Engineer: The binder covers a mostly helical surface of the aminoacyltransferase FemA from Bacillales, where aromatic side chains lie among lysines and an arginine.

The target is MLKLAYIDLENLLEKQKEKTVSLYQALKEAEQKLQENPNSKKSKTKHQQVKQQLEKQEKKLAETEQLIETDGTILDLAAALYIYNEHEMYYLSSGSNPKYNAYMGAYRLQWEMIKFAKEHHIDRYNFYGITGDFSDGAEDAGV

The starting design, a 67-residue minibinder, is GLTEEEAIKKMDEFFDNLDYDPEEAQRLFKEAEDAFKESARGSSSRKILSLLAESIYEEYKDYKNNQ

Predicted structure:
């Protein structure tokens, strides 16, 4: 069974824009509180925290927009091969695109497949990691 | 504490928030991790879920610390 993890950057961008609007509103509130009490350390600290959060968020938004322009709206993150029977599911092999490692595609696949095994009453899920120097069982190797 | 099903849902929400709301993602992960660790004693599947969740979070922390 071959599985693919992908991300829809237009959906991500929409969520990033919503967060940016929320942070902008929080900045306006922090600015108002600072105007009401300009010497408050609490108000100064909150204002700076929200301002930094907004700046980081705007950078994330711009990076996503750039990525859409260069790579498209749908990014393939990782692919993995699984085999299973009634009792056990094996994670045999996978590949991920290093360019997109920040989206954690391989881990998203593993999470979905563990949920699949649980829903299908498969008793065991095995990670597979074997070096040329070991012939350990596949069940515990490589974690 | 959370049930296993509630903890699984928190992990789904962690992945949903990861790239646009990292503070919420961290909060969601911590709740799920605590629930899985609390229940891991009595179930092989819950132990596997806890180990995978811990591996995911360590990778996420490494990513966040390198930004």
């Amino acid at each position: 069974m071959l599985k693919l993890a992908y991300i829809d950057l237009e959906n991500l961008l929409e969520k990033q824009k919503e967060k940016t609007v929320s942070l902008y509103q929080a900045l306006k509130e922090a600015e108002q509180k600072l105007q009401e009490n300009p010497n408050s350390k609490k108000s100064k600290t909150k204002h700076q925290q929200v301002k930094q959060q907004l700046e980081k968020q705007e950078k994330k938004l711009a990076e996503t927009e750039q990525l859409i322009e260069t790579d498209g709206t749908i990014l393939d993150l990782a692919a993995a091969l699984y085999i299973y029977n009634e009792h056990e599911m094996y994670y045999l092999s996978s590949g991920s695109n290093p360019k997109y490692n920040a989206y954690m595609g391989a881990y998203r696949l593993q999470w979905e497949m563990i949920k699949f095994a649980k829903e299908h009453h498969i008793d065991r899920y095995n990670f597979y990691g074997i070096t040329g120097d070991f012939s350990d069982g596949a069940e515990d190797a490589g974690v | 504490g959370l049930t296993e099903e509630e903890a699984i849902k928190k992990m789904d929400e962690f992945f949903d928030n990861l790239d646009y709301d990292p503070e919420e993602a961290q909060r969601l992960f911590k709740e799920a991790e605590d629930a899985f660790k609390e229940s891991a004693r009595g179930s092989s599947s819950r132990k596997i879920l806890s180990l995978l969740a811990e591996s995911i979070y360590e990778e996420y922390k490494d990513y966040k610390n390198n930004q």

What holds them together?

Analyst: All structures and binding changes here come from a model's assessment of each interface, not from measurement. The binder's first and third helices cover target M104, Y107, W111 and I114, with acidic residues reaching nearby positive charges. Each step is compared with the template, the best design so far.

Engineer: Is binding better after Y20F with G42N?

Analyst: No, it's predicted to be worse. Binder loop residue Y20, which rests against target K15 and Q16, loses its hydroxyl; G42 in the third helix has no stable contact. The variant can't be placed reliably, leaving the cause open.

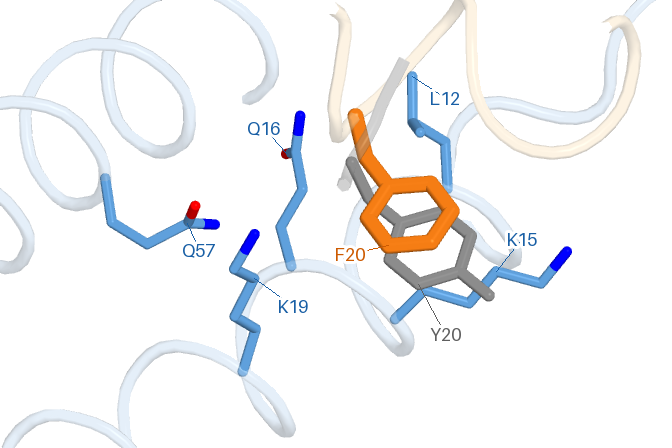
Y20F near target K15 and Q16, with the old side chain gray, the new one orange and target residues blue. Here and below, any dashes link polar atoms that lie close in one sampled model; the text goes by what most predictions agree on, which may be fewer bonds.

Engineer: Does G42N with K47Q damage the interface?

Analyst: Yes, binding likely suffers. Neither third-helix position holds the target steadily beforehand, and the new pose is uncertain, so contacts don't explain it.

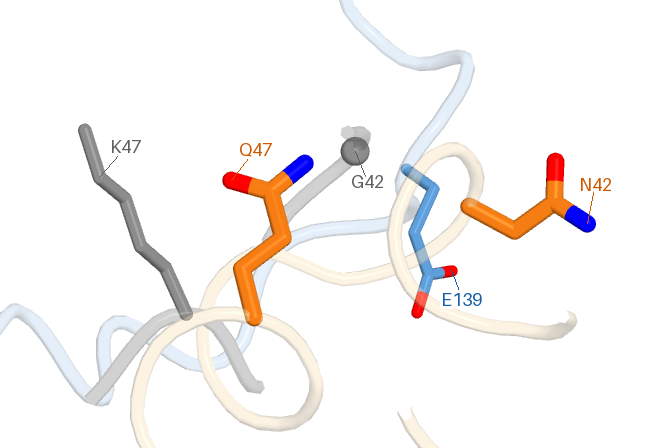
G42N and K47Q, with target E139.

Engineer: How would you rate I48M?

Analyst: Harmful, the prediction says. I48, in the third helix, only grazes target I114. Methionine is longer and more flexible, but no dependable pose shows what it does.

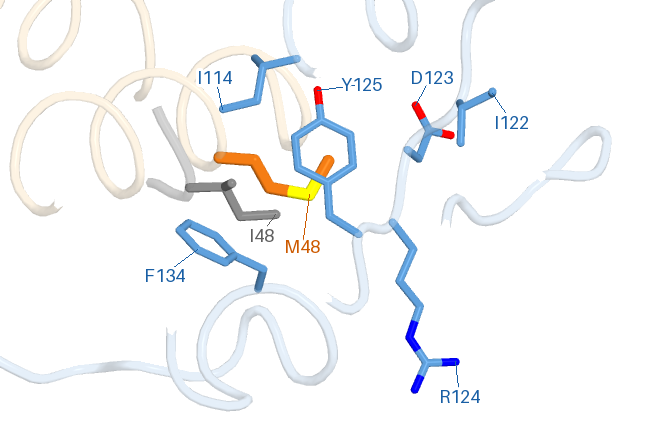
I48M near target I114 and Y125.

Engineer: Would E59L help or hurt?

Analyst: It's expected to hurt. E59, late in the third helix, lies against target M104 and Y107. Leucine leaves the pose unresolved; perhaps this spot needs a polar tip.

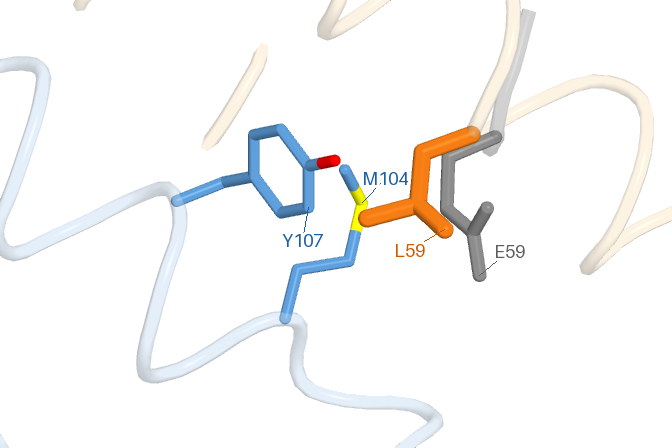
E59L beside target M104 and Y107.

Engineer: Is the E23Y, L49V variant a weaker or stronger partner?

Analyst: Weaker, in the model, with no settled pose. Second-helix E23 hydrogen-bonds to target Q53, while third-helix L49 covers target W111 and I114. Losing the carboxylate or shortening the hydrophobic side chain could each be responsible.

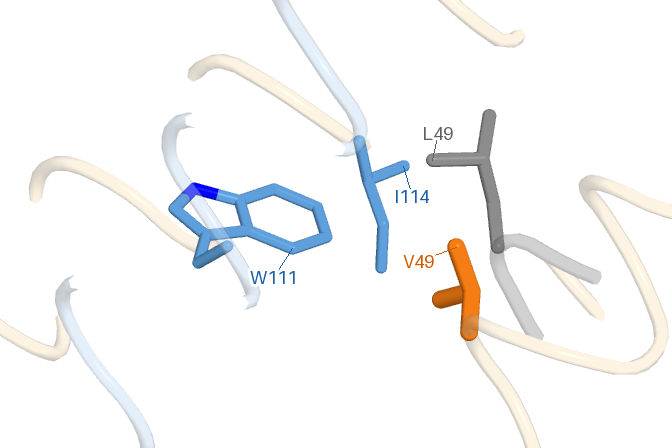
L49V beside target W111 and I114.

Engineer: Tighter or looser after D21F?

Analyst: Looser, as computed. Loop residue D21 forms a salt bridge with target K19. Phenylalanine can't pair with that charge, a plausible cause, though its placement is unclear.

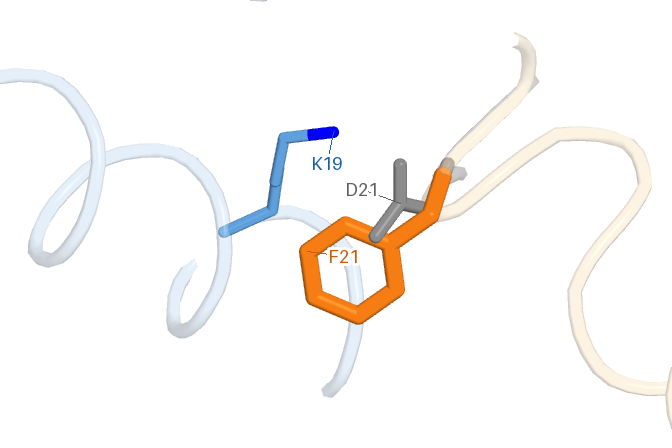
D21F beside target K19.

Engineer: Is binding better after S55Q with I56Y?

Analyst: No, it's modelled as worse. In the third helix, S55 brushes target Y107 and V143, and I56 sits against M104 and Y107. Larger side chains may crowd this patch, but no trustworthy pose confirms that.

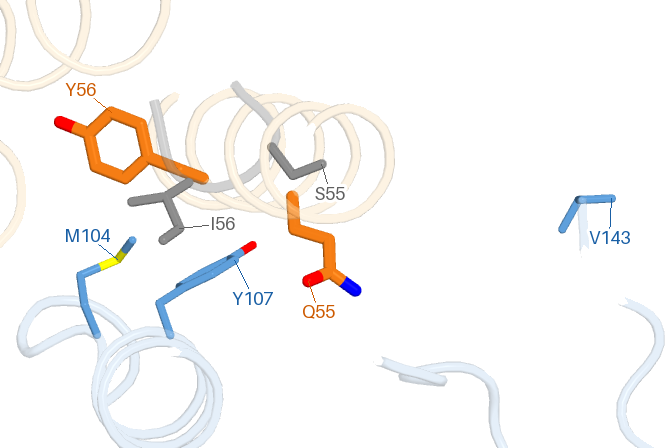
S55Q and I56Y near target M104, Y107 and V143.

Engineer: Does L18G with S44A damage the interface?

Analyst: No, predicted binding improves greatly, and this becomes the template. Loop position 18 gives up target M104 and, as glycine, just skims L12. Third-helix position 44, previously without a steady partner, now nestles against target R124 and Y125. The binder shifts: its F14 takes up M104 and its D16 pairs with R108, while a few other first-helix contacts go. Glycine may free the loop, and alanine suits both a helix and close packing, but the credit can't be divided.

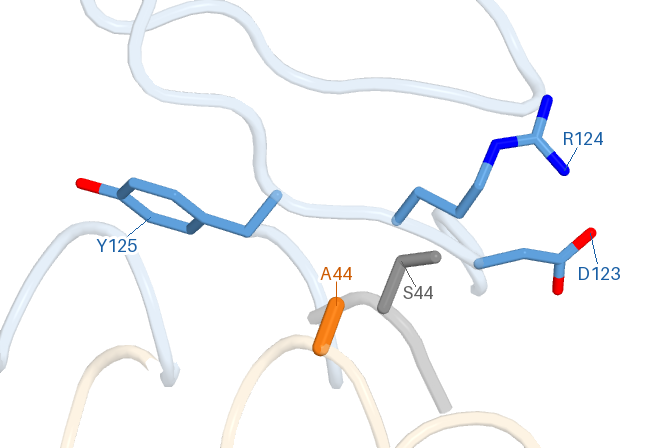
S44A by target R124 and Y125, with the old binder laid onto the new pose.

Engineer: How would you rate D12E with G18R?

Analyst: Very harmful, by prediction, with no reliable pose. First-helix D12 hydrogen-bonds to target W111 and pairs with K115; glutamate keeps the charge but changes the reach. Arginine at 18 adds bulk and positive charge near a lysine-rich surface. Either could interfere.

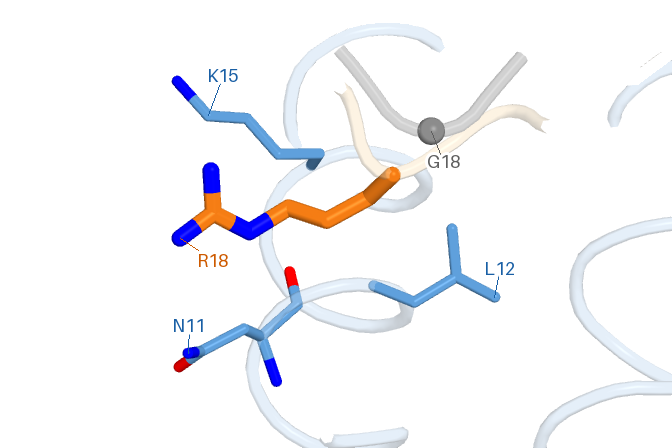
G18R near target L12 and K15.

Engineer: Would D12L with S45L help or hurt?

Analyst: It's expected to hurt badly. L12 on the binder touches target W111 and E112 but forfeits the hydrogen bond and salt bridge. Third-helix position 45 only grazes target I114, before and after. The pose shifts, and binder I48 and L49 leave I114. Hydrophobic contact seems a poor substitute for the aspartate's bonds, though S45L may contribute.

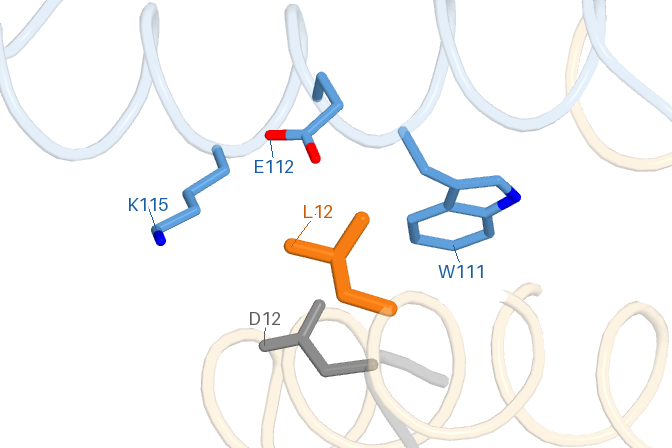
D12L among target W111, E112 and K115.

Engineer: Is the F14R, N17E variant weaker or stronger?

Analyst: Much weaker, the model suggests, and hard to place. In the first helix, F14 covers target M104 and N17 lightly meets K15. Swapping a ring for a charge beside methionine is the likelier problem, but it isn't isolated.

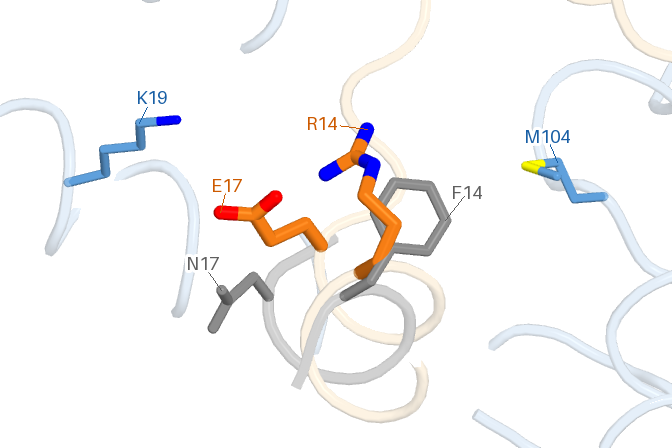
F14R and N17E, with target M104 and K19.

Engineer: Tighter or looser after E59I?

Analyst: Far looser, as computed. In this template E59 hydrogen-bonds to target N101 and Y107. Isoleucine merely leans on Y107, the binder shifts, and its Y60 loses a bond to the N101 backbone. Together with E59L, that argues for a polar side chain here.

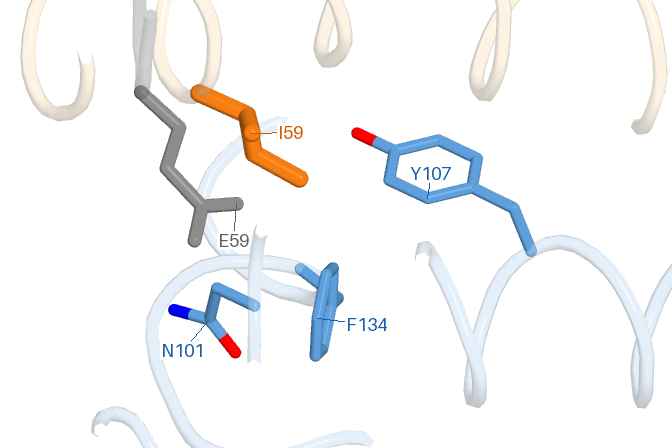
E59I near target N101 and Y107.

Engineer: Is binding better after I48M on this template?

Analyst: Not better; the prediction is about unchanged, so I48 stays. It now lies against target I114, Y125 and F127, and methionine keeps those while adding Q110. The same replacement hurt the starting design, so tolerance apparently depends on the pose.

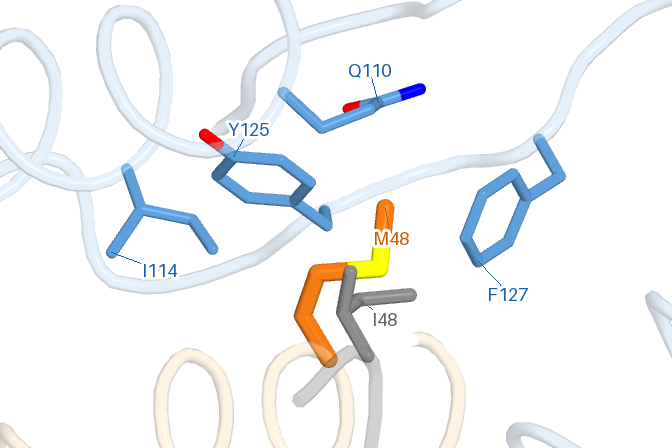
I48M among target Q110, I114, Y125 and F127.

Engineer: Does G42N alone damage the interface?

Analyst: No, it's predicted to benefit binding, and it joins the template. Where glycine has no steady contact, asparagine hydrogen-bonds to target K118, which probably outweighs binder R41 leaving H121. Its earlier appearances involved other replacements and a different template, so they didn't reveal this.

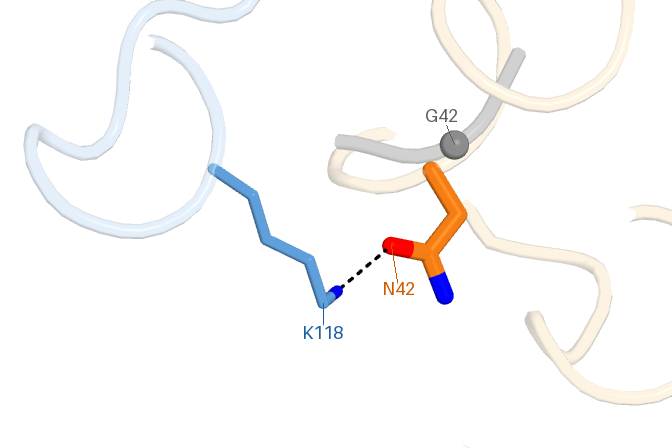
G42N beside target K118.

Engineer: How would you rate E4Q with F14M?

Analyst: Very harmful, in the model. Glutamine removes the charge that pairs first-helix E4 with target K118, and methionine removes the F14 ring from M104. With no firm pose, the effects can't be separated.

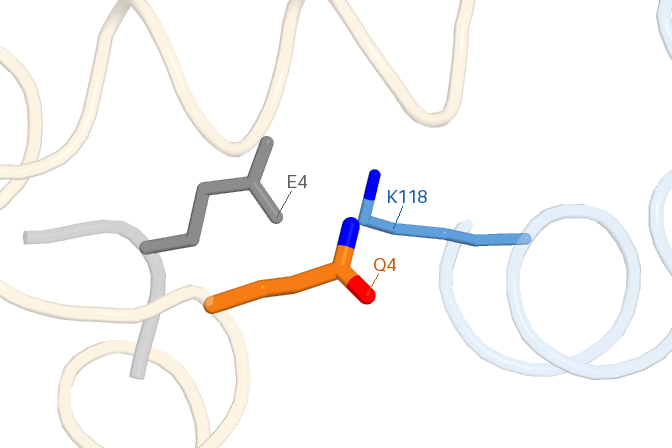
E4Q by target K118, with the variant laid onto the earlier design's pose.

Engineer: Would F15H with F29M help or hurt?

Analyst: It's expected to hurt greatly, and the pose becomes doubtful. First-helix F15 fits against target Y107, R108 and W111, and second-helix F29 against Y107 and W111. Both replacements plausibly thin this aromatic cluster, histidine being smaller and more polar, methionine having no ring.

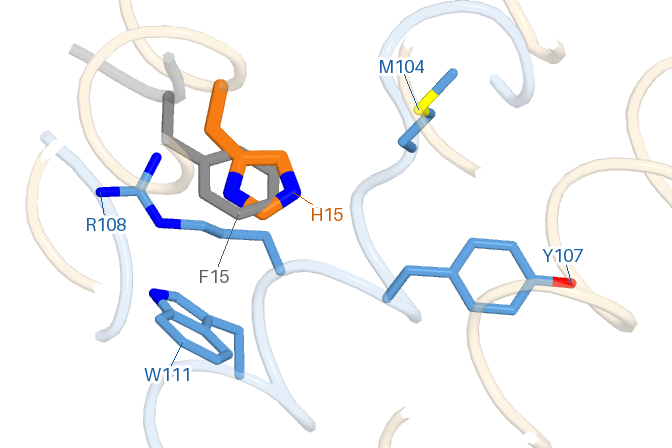
F15H among target Y107, R108 and W111.

Engineer: Is the P22D, Y60D variant weaker or stronger?

Analyst: Much weaker, by prediction. Second-helix P22 hardly reaches target M104, whereas third-helix Y60 covers N101 and M104 and bonds to the N101 backbone. Aspartate lacks that ring and reach, but the pose is uncertain and losing proline may matter too.

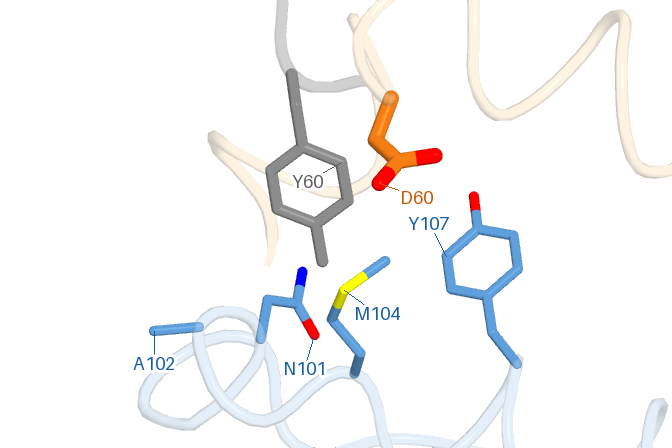
Y60D near target N101 and M104, with the variant laid onto the earlier design's pose.

Engineer: Tighter or looser after D16E with F29M?

Analyst: Neither, really, as computed, so the template stays. First-helix E16 preserves the salt bridge to target R108 and adds a backbone hydrogen bond with K15. M29 leaves W111 and scarcely meets Y107. That tolerance points to F15H as the earlier trouble, unless E16 is compensating here.

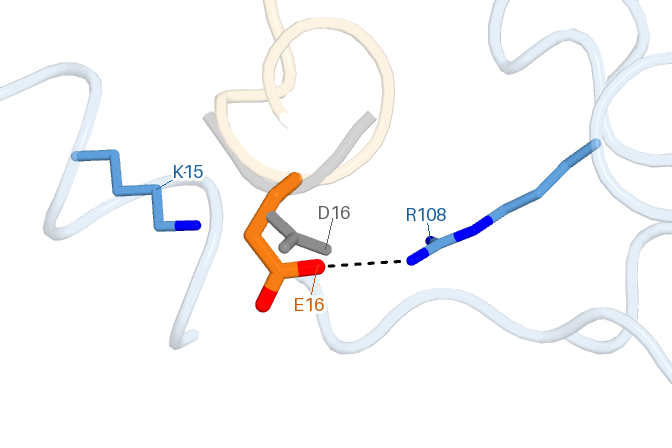
D16E beside target K15 and R108.

Engineer: Is binding better after D16I with I56L?

Analyst: No, it's predicted to be worse. I16 makes a backbone bond with target K15 but can't pair with R108. L56 keeps Y107, adding a backbone bond, but leaves M104, and binder S55, E59 and Y60 each lose a hydrogen bond. The lost charge, the altered branching or both may be responsible.

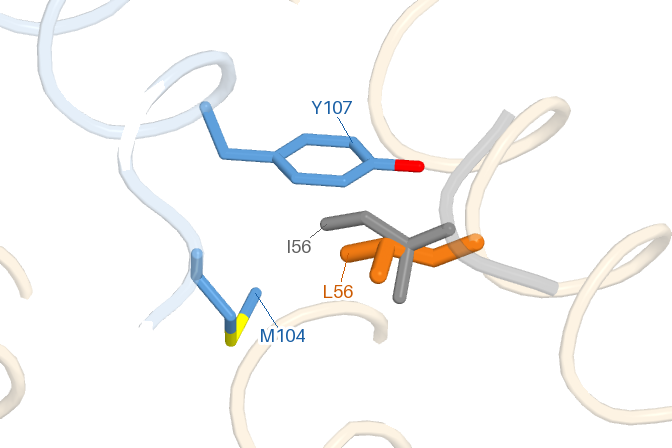
I56L beside target M104 and Y107.

Engineer: Where does that leave the template?

Analyst: The best design overall carries L18G, S44A and G42N. Its modelled interface is confident, and its predicted binding is far better than the starting design's.

Its sequence is GLTEEEAIKKMDEFFDNGDYDPEEAQRLFKEAEDAFKESARNSASRKILSLLAESIYEEYKDYKNNQ

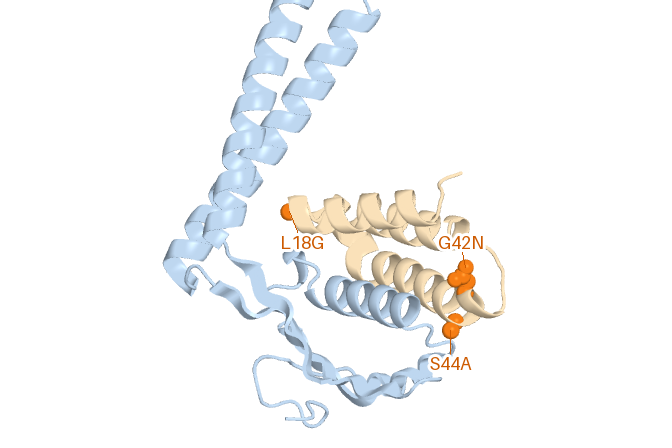
The final complex, with the target pale blue, the binder pale orange and the changed side chains as orange spheres.

Engineer: What does this target want from a binder?

Analyst: The predictions favor a hydrophobic center over target M104, Y107, W111 and I114, supplied by binder F14, F15, L49, I56 and Y60, with isoleucine or methionine at 48. Around it, they favor acidic residues at binder positions 4, 12 and 16, facing target K118, K115 and R108, with aspartate or glutamate apparently acceptable at 16. Glycine at 18 and alanine at 44 are favored as a pair.

Many of those preferences rest on paired replacements. The clearest single-replacement evidence is for two hydrogen-bonding side chains: binder N42 toward target K118, and binder E59 toward target N101 and Y107. The predictions advise against trading such polar partners for hydrophobic ones, or putting charged or smaller polar side chains in place of the central rings.